The starting design is a 76-residue minibinder with three helices, which lays its first helix against a KTSC domain-containing protein from Gilsonvirus.

Starting design: PPVENMSADQLLDVGMLHIGRALQRYDAERANGRDSSEAFALILTLKAETVAEVHRQFGPEAAEEVRRELVRFILN

Target: MFIDDPSIFLKDAEDETYVGLDSYSGGYPYRATTLKEVHFFSTVEEAEEYANHWPGRFTIHRLTSMNSERIS

Here is the predicted structure of the unmutated complex.
């Protein structure tokens, strides 16, 4: 499972749910109800810049070949 | 954790994340009238790789259960 696609995603720091971005609200975060809705950022920096609007709310993760790892 | 320490449920979750990302790409390519055959082939490859790893670690019964879950995930 190797691809060059965006690989950085967010989880809720409290309940570990996955984060989607709502296009109707200009990208406001919502709790993804299916893993099809998870938003992927291209870089850690993009994810950090986004998540910093809600300090402490999210953890940042990278999807790897057969696993994922927490970055922060 | 290392792949060999993952449960079948953890392998399923990671597989679904990979496939979900590929599905987003597939849907975007279709919405833009672009050829989506590579994204579709990737989805099938990711499903097969996930099932194969579950089979290797946990045997054929667990692999079949994961395969059915992944098919349901892809189609819904």
């Amino acid at each position: 499972m190797f691809i060059d696609d965006p690989s950085i995603f967010l989880k809720d720091a409290e309940d570990e749910t996955y984060v989607g971005l709502d296009s109707y609200s200009g990208g406001y975060p919502y709790r993804a109800t299916t893993l099809k809705e998870v938003h992927f950022f291209s870089t850690v920096e993009e994810a950090e810049e986004y998540a910093n609007h809600w300090p402490g709310r999210f953890t940042i993760h990278r999807l790897t070949s057969m696993n994922s790892e927490r970055i922060s | 954790p290392p792949v060999e320490n993952m449960s079948a449920d953890q392998l399923l979750d990671v597989g679904m994340l990979h496939i979900g990302r590929a599905l987003q790409r597939y849907d975007a390519e279709r919405a833009n009238g672009r050829d989506s055959s590579e994204a579709f082939a990737l989805i099938l490859t990711l499903k097969a790789e996930t099932v194969a790893e579950v089979h290797r670690q946990f045997g054929p019964e667990a692999a079949e259960e994961v395969r059915r879950e992944l098919v349901r995930f892809i189609l819904n």

Helix 1 meets a largely hydrophobic patch and stretches of exposed target backbone. The binder's N-terminal loop and helix 2 lie near target M66, while helix 3 reaches target L35 and K36. All structures and binding outcomes here are computed, and none is measured. Each variant is made from the current lead, initially the starting design, and only improvements are carried forward.

Q: Binder F73, in helix 3, rests against target L35 and K36, with a backbone hydrogen bond to K36. Is binding better after F73Q, or not?

A: Not better; it is predicted to be far worse. Q73 keeps only L35. Binder Q24 gains contact with target K36, but binder N76 loses its bond to K36 and binder L17 leaves target L35. The aromatic ring probably braces this whole corner.

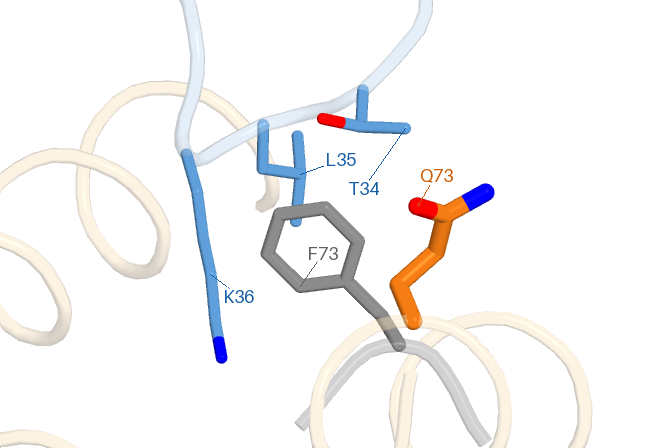
F73Q beside target T34, L35 and K36, with the old side chain gray, the new one orange and target residues blue. In every panel, a dashed line is a polar contact in that particular model; the text goes by what most predictions agree on, which may be fewer bonds.

Q: Binder T45, in helix 2, has no lasting target contact. If we introduce T45K, should we expect improvement?

A: No, expect no meaningful change. The lysine finds no steady partner either.

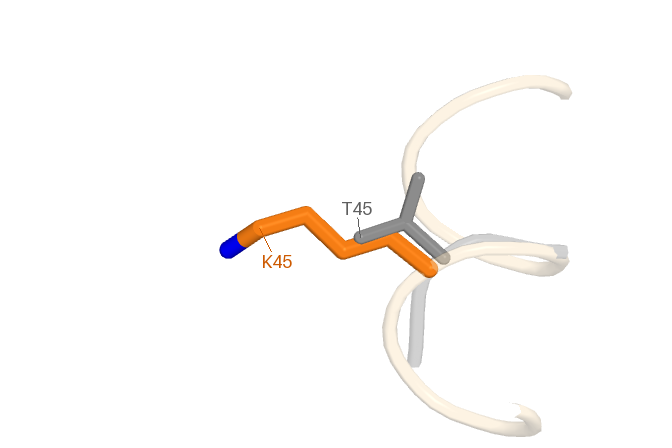
T45K, with no target residue close enough to draw.

Q: Binder M16, in helix 1, leans on target L35. Is M16L harmful or helpful to the complex?

A: Neither; it is modelled as roughly neutral. Leucine also meets L35, so one hydrophobic side chain apparently substitutes for the other.

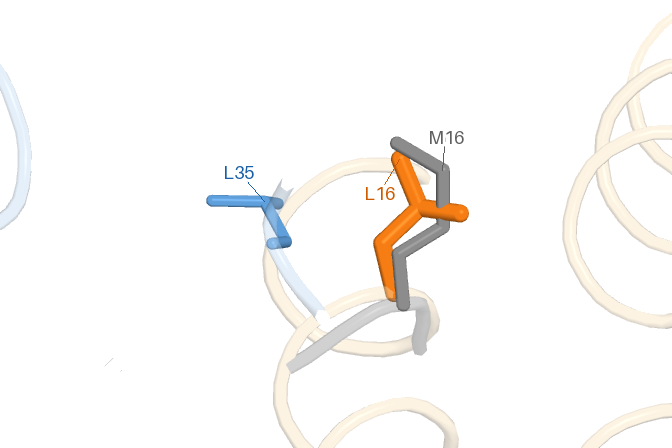
M16L beside target L35.

Q: Binder R25, in helix 1, has no steady hold on the target. Does R25N do anything to binding at all?

A: Not really, by prediction. Asparagine is equally unengaged, and there seems little here to lose.

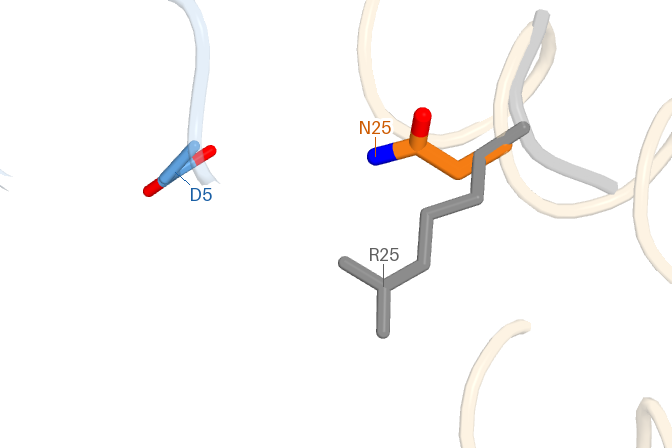
R25N near target D5.

Q: Binder R56, in helix 2, also lacks a stable target contact. Is the R56K variant a stronger binder than the current lead?

A: No, it is computed to be about equivalent. Lysine preserves the positive charge and adds no contact.

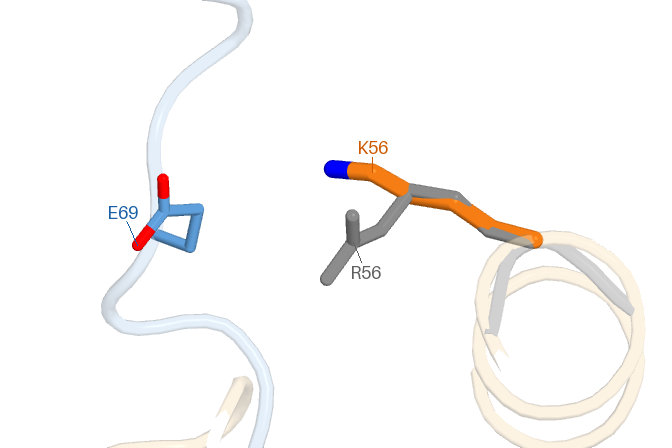
R56K near target E69, with the old binder laid onto the new pose.

Q: Binder L17, in helix 1, nestles among target F9, Y18, L35, V38 and L63. Does binding survive L17R intact?

A: No, predicted binding weakens sharply, and the binder cannot be placed reliably. This hydrophobic pocket probably cannot accommodate a long, charged side chain that is costly to remove from water.

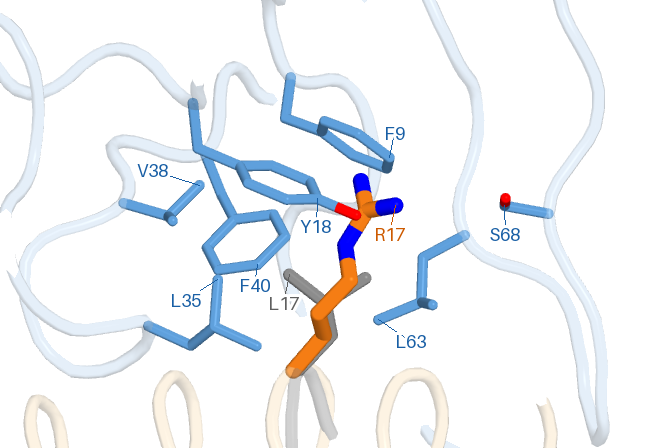
L17R laid onto the earlier pose, among target F9, Y18, L35, V38, F40, L63 and S68.

Q: Binder R21, in helix 1, hydrogen-bonds to the backbone of target P6 and lies against target F40. Is binding better after R21A, or not?

A: Not better; the prediction is worse. Alanine retains F40 but cannot make the bond, and the binder shifts. Binder Q24 trades its bonds to the backbone of target K36 and V38 for bonding and contact with F40, while binder L17 loses target L35. Arginine's long reach likely helps fix the helix in place.

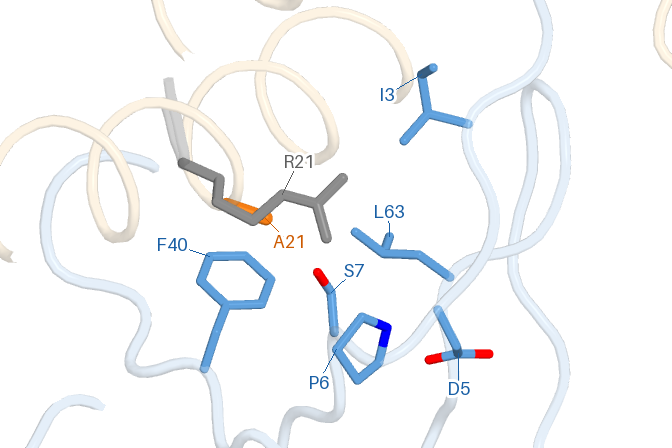
R21A with target I3, D5, P6, S7, F40 and L63.

Q: Return to binder R25, with no steady target partner. If we introduce R25K, should we expect improvement?

A: No, expect much the same binding. Lysine forms no lasting contact, so keeping the charge seems to matter as little as removing it.

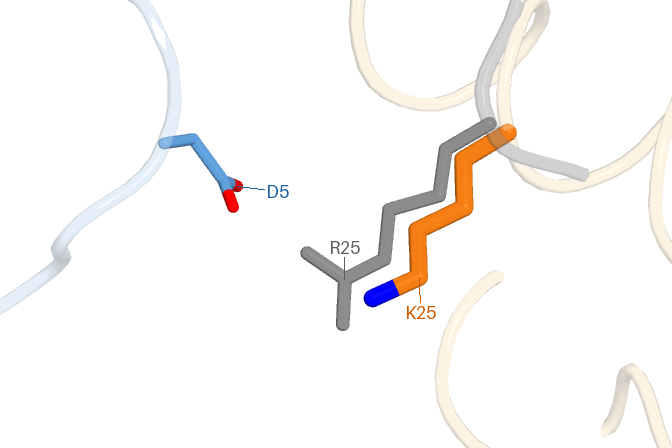
R25K near target D5.

Q: Binder E38, in helix 2, makes no consistent target contact. Is E38R harmful or helpful to the complex?

A: Helpful, in the prediction, and this variant becomes the current lead. R38 lies against target F2. Arginine's flat, positive tip suits aromatic rings, which may explain the gain.

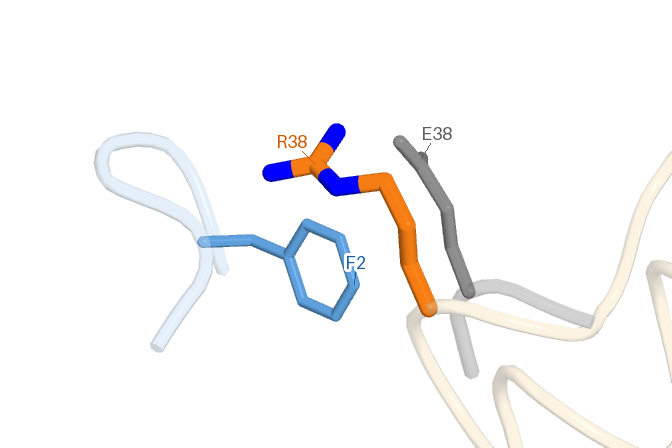
E38R beside target F2.

Q: Binder H18, in helix 1, touches target L63 and S65 and hydrogen-bonds to the backbone of target T64 and S65. Does binding survive H18L intact?

A: No, modelled binding weakens greatly. Leucine touches target L63, S65 and M66, but the hydrogen bonds vanish. Hydrophobic contact apparently cannot replace a polar partner for this backbone.

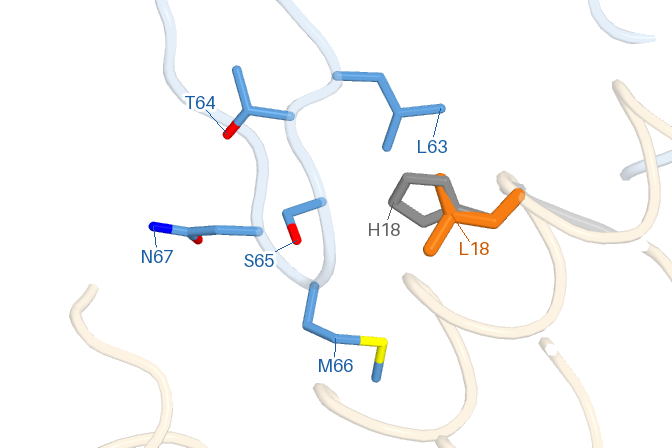
H18L with target L63, T64, S65, M66 and N67.

Q: Take that same H18, bonded to the target backbone. Does H18D do anything to binding at all?

A: Yes, it severely weakens predicted binding, leaving no trustworthy placement. Polarity alone seems insufficient: aspartate is shorter, negatively charged and unable to donate a hydrogen bond as histidine can.

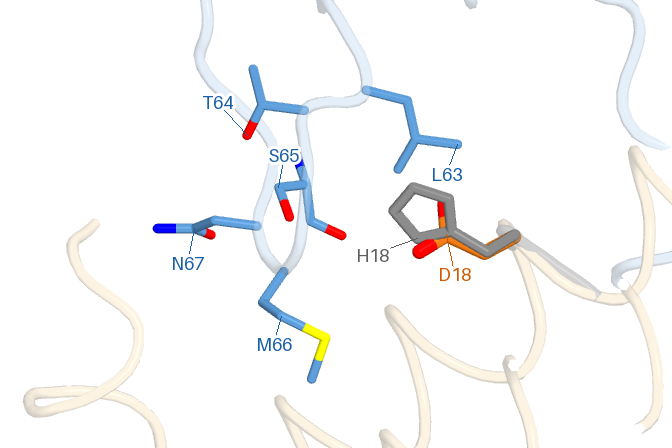
H18D laid onto the earlier pose, with target L63, T64, S65, M66 and N67.

Q: Binder M16 sits against target L35. Is the M16K variant a stronger binder than the current lead?

A: No, it is predicted to be far weaker, with no dependable bound arrangement. Since leucine is tolerated here, the likely problem is a charge against hydrophobic L35.

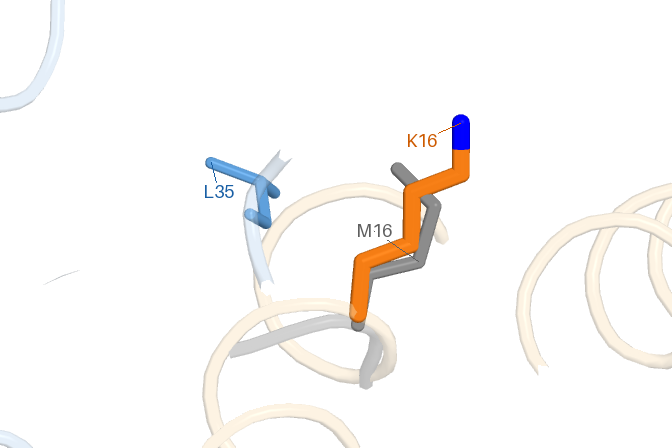
M16K laid onto the earlier pose, beside target L35.

Q: Binder L23, in helix 1, lies along target K36. Is binding better after L23Q, or not?

A: Not better; it is computed to be worse. Glutamine still touches K36, and binder I74 even gains a backbone hydrogen bond to it. Leucine is probably the better match for lysine's hydrocarbon stem.

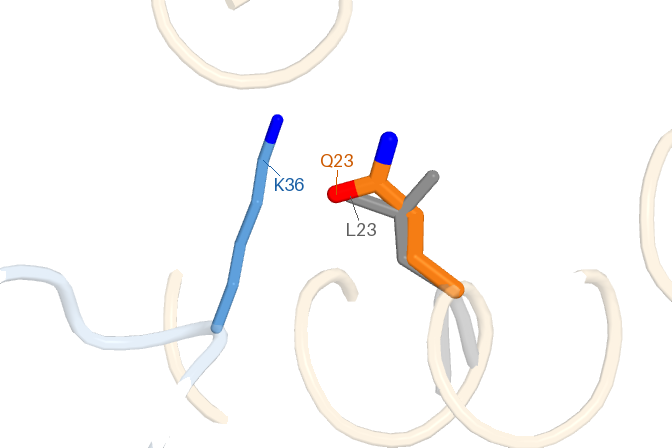
L23Q beside target K36.

Q: Binder D13, in helix 1, only grazes target L35. If we introduce D13E, should we expect improvement?

A: Yes, improvement is expected, and the mutation joins E38R in the current lead. E13 rests against target Y18 and hydrogen-bonds to it. The extra methylene likely lets the same acidic group reach the tyrosine.

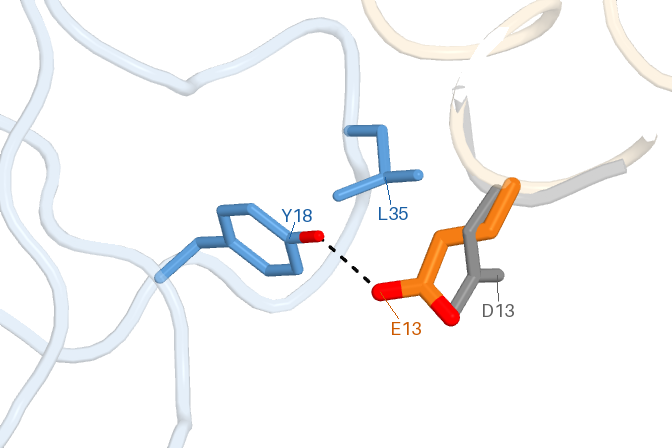
D13E with target Y18 and L35.

Q: In this lead, binder T45 still has no firm target contact. Is T45K harmful or helpful now?

A: Neither; the prediction is again about neutral. Lysine brushes target M1, apparently too lightly to matter.

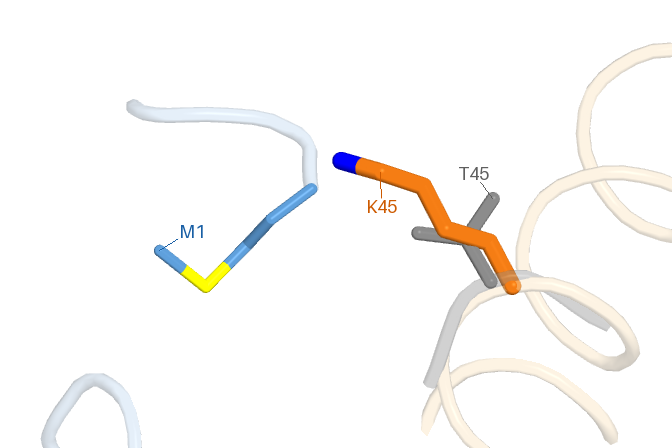
T45K near target M1.

Q: Binder E49, in helix 2, makes only glancing contact with target M66. Does binding survive E49A intact?

A: No, computed binding falls steeply. Alanine has no steady target contact, and the binder changes position. Losing so faint a contact does not explain so large an effect.

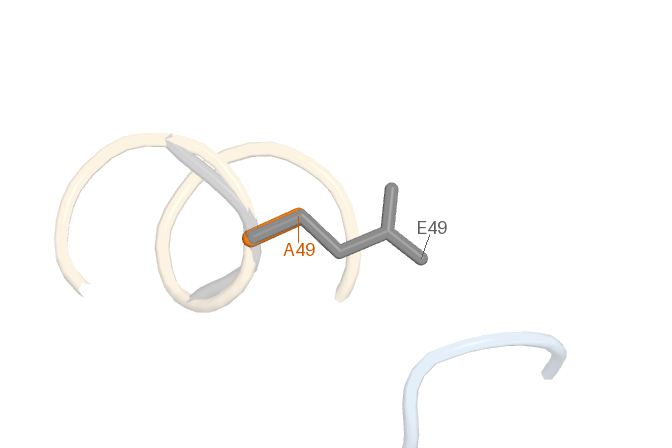
E49A, with the old binder laid onto the new pose and no target residue close enough to draw.

Q: Stay with binder E49, at the edge of target M66. Does E49W do anything to binding at all?

A: Yes, it greatly weakens predicted binding, and the binder's placement becomes uncertain. With small and bulky replacements both faring badly, glutamate's charge or polarity may matter, though the contacts do not show how.

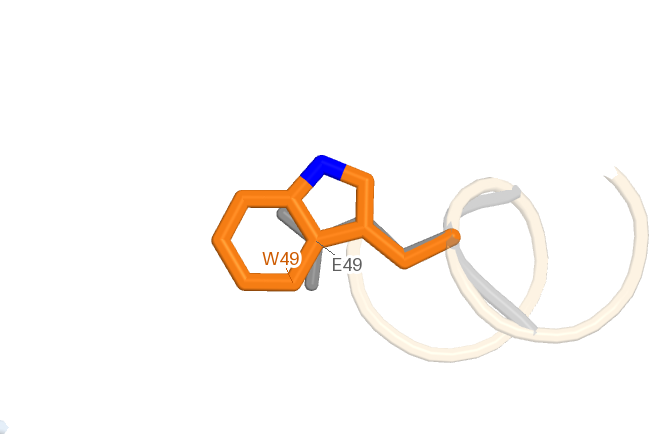
E49W laid onto the earlier pose, with no target residue close enough to draw.

The best design overall carries E38R and D13E. It is predicted to bind better than the starting design, with a confidently modelled interface.

Final design: PPVENMSADQLLEVGMLHIGRALQRYDAERANGRDSSRAFALILTLKAETVAEVHRQFGPEAAEEVRRELVRFILN

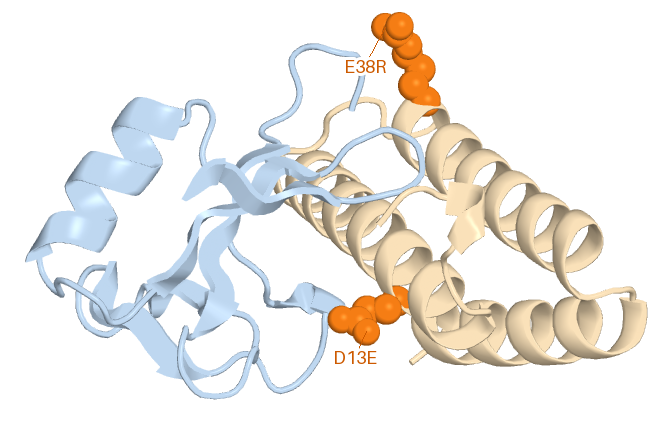
The final complex, with the target pale blue, the binder pale orange and the side chains from D13E and E38R as orange spheres.

What does this target want from a binder? The predictions favor a hydrophobic core to the interface: binder L17 in the pocket formed by target Y18, L35, V38 and L63, methionine or leucine at binder position 16 against L35, and binder L23 and F73 around target K36. Alongside it, they favor side chains that hydrogen-bond to the target's backbone, namely binder H18 to T64 and S65, and binder R21 to P6.

At the rim, they favor reach: glutamate at binder position 13 for target Y18, and arginine at 38 for target F2. Binder positions 25, 45 and 56 tolerate the mutations tried, although R25 does form a salt bridge with target D5 in the final model. The predictions argue against positive charge at binder positions 16 and 17, glutamine at 23 or 73, giving up the hydrogen bonds of H18 or R21, and treating E49 as dispensable because it makes so little contact.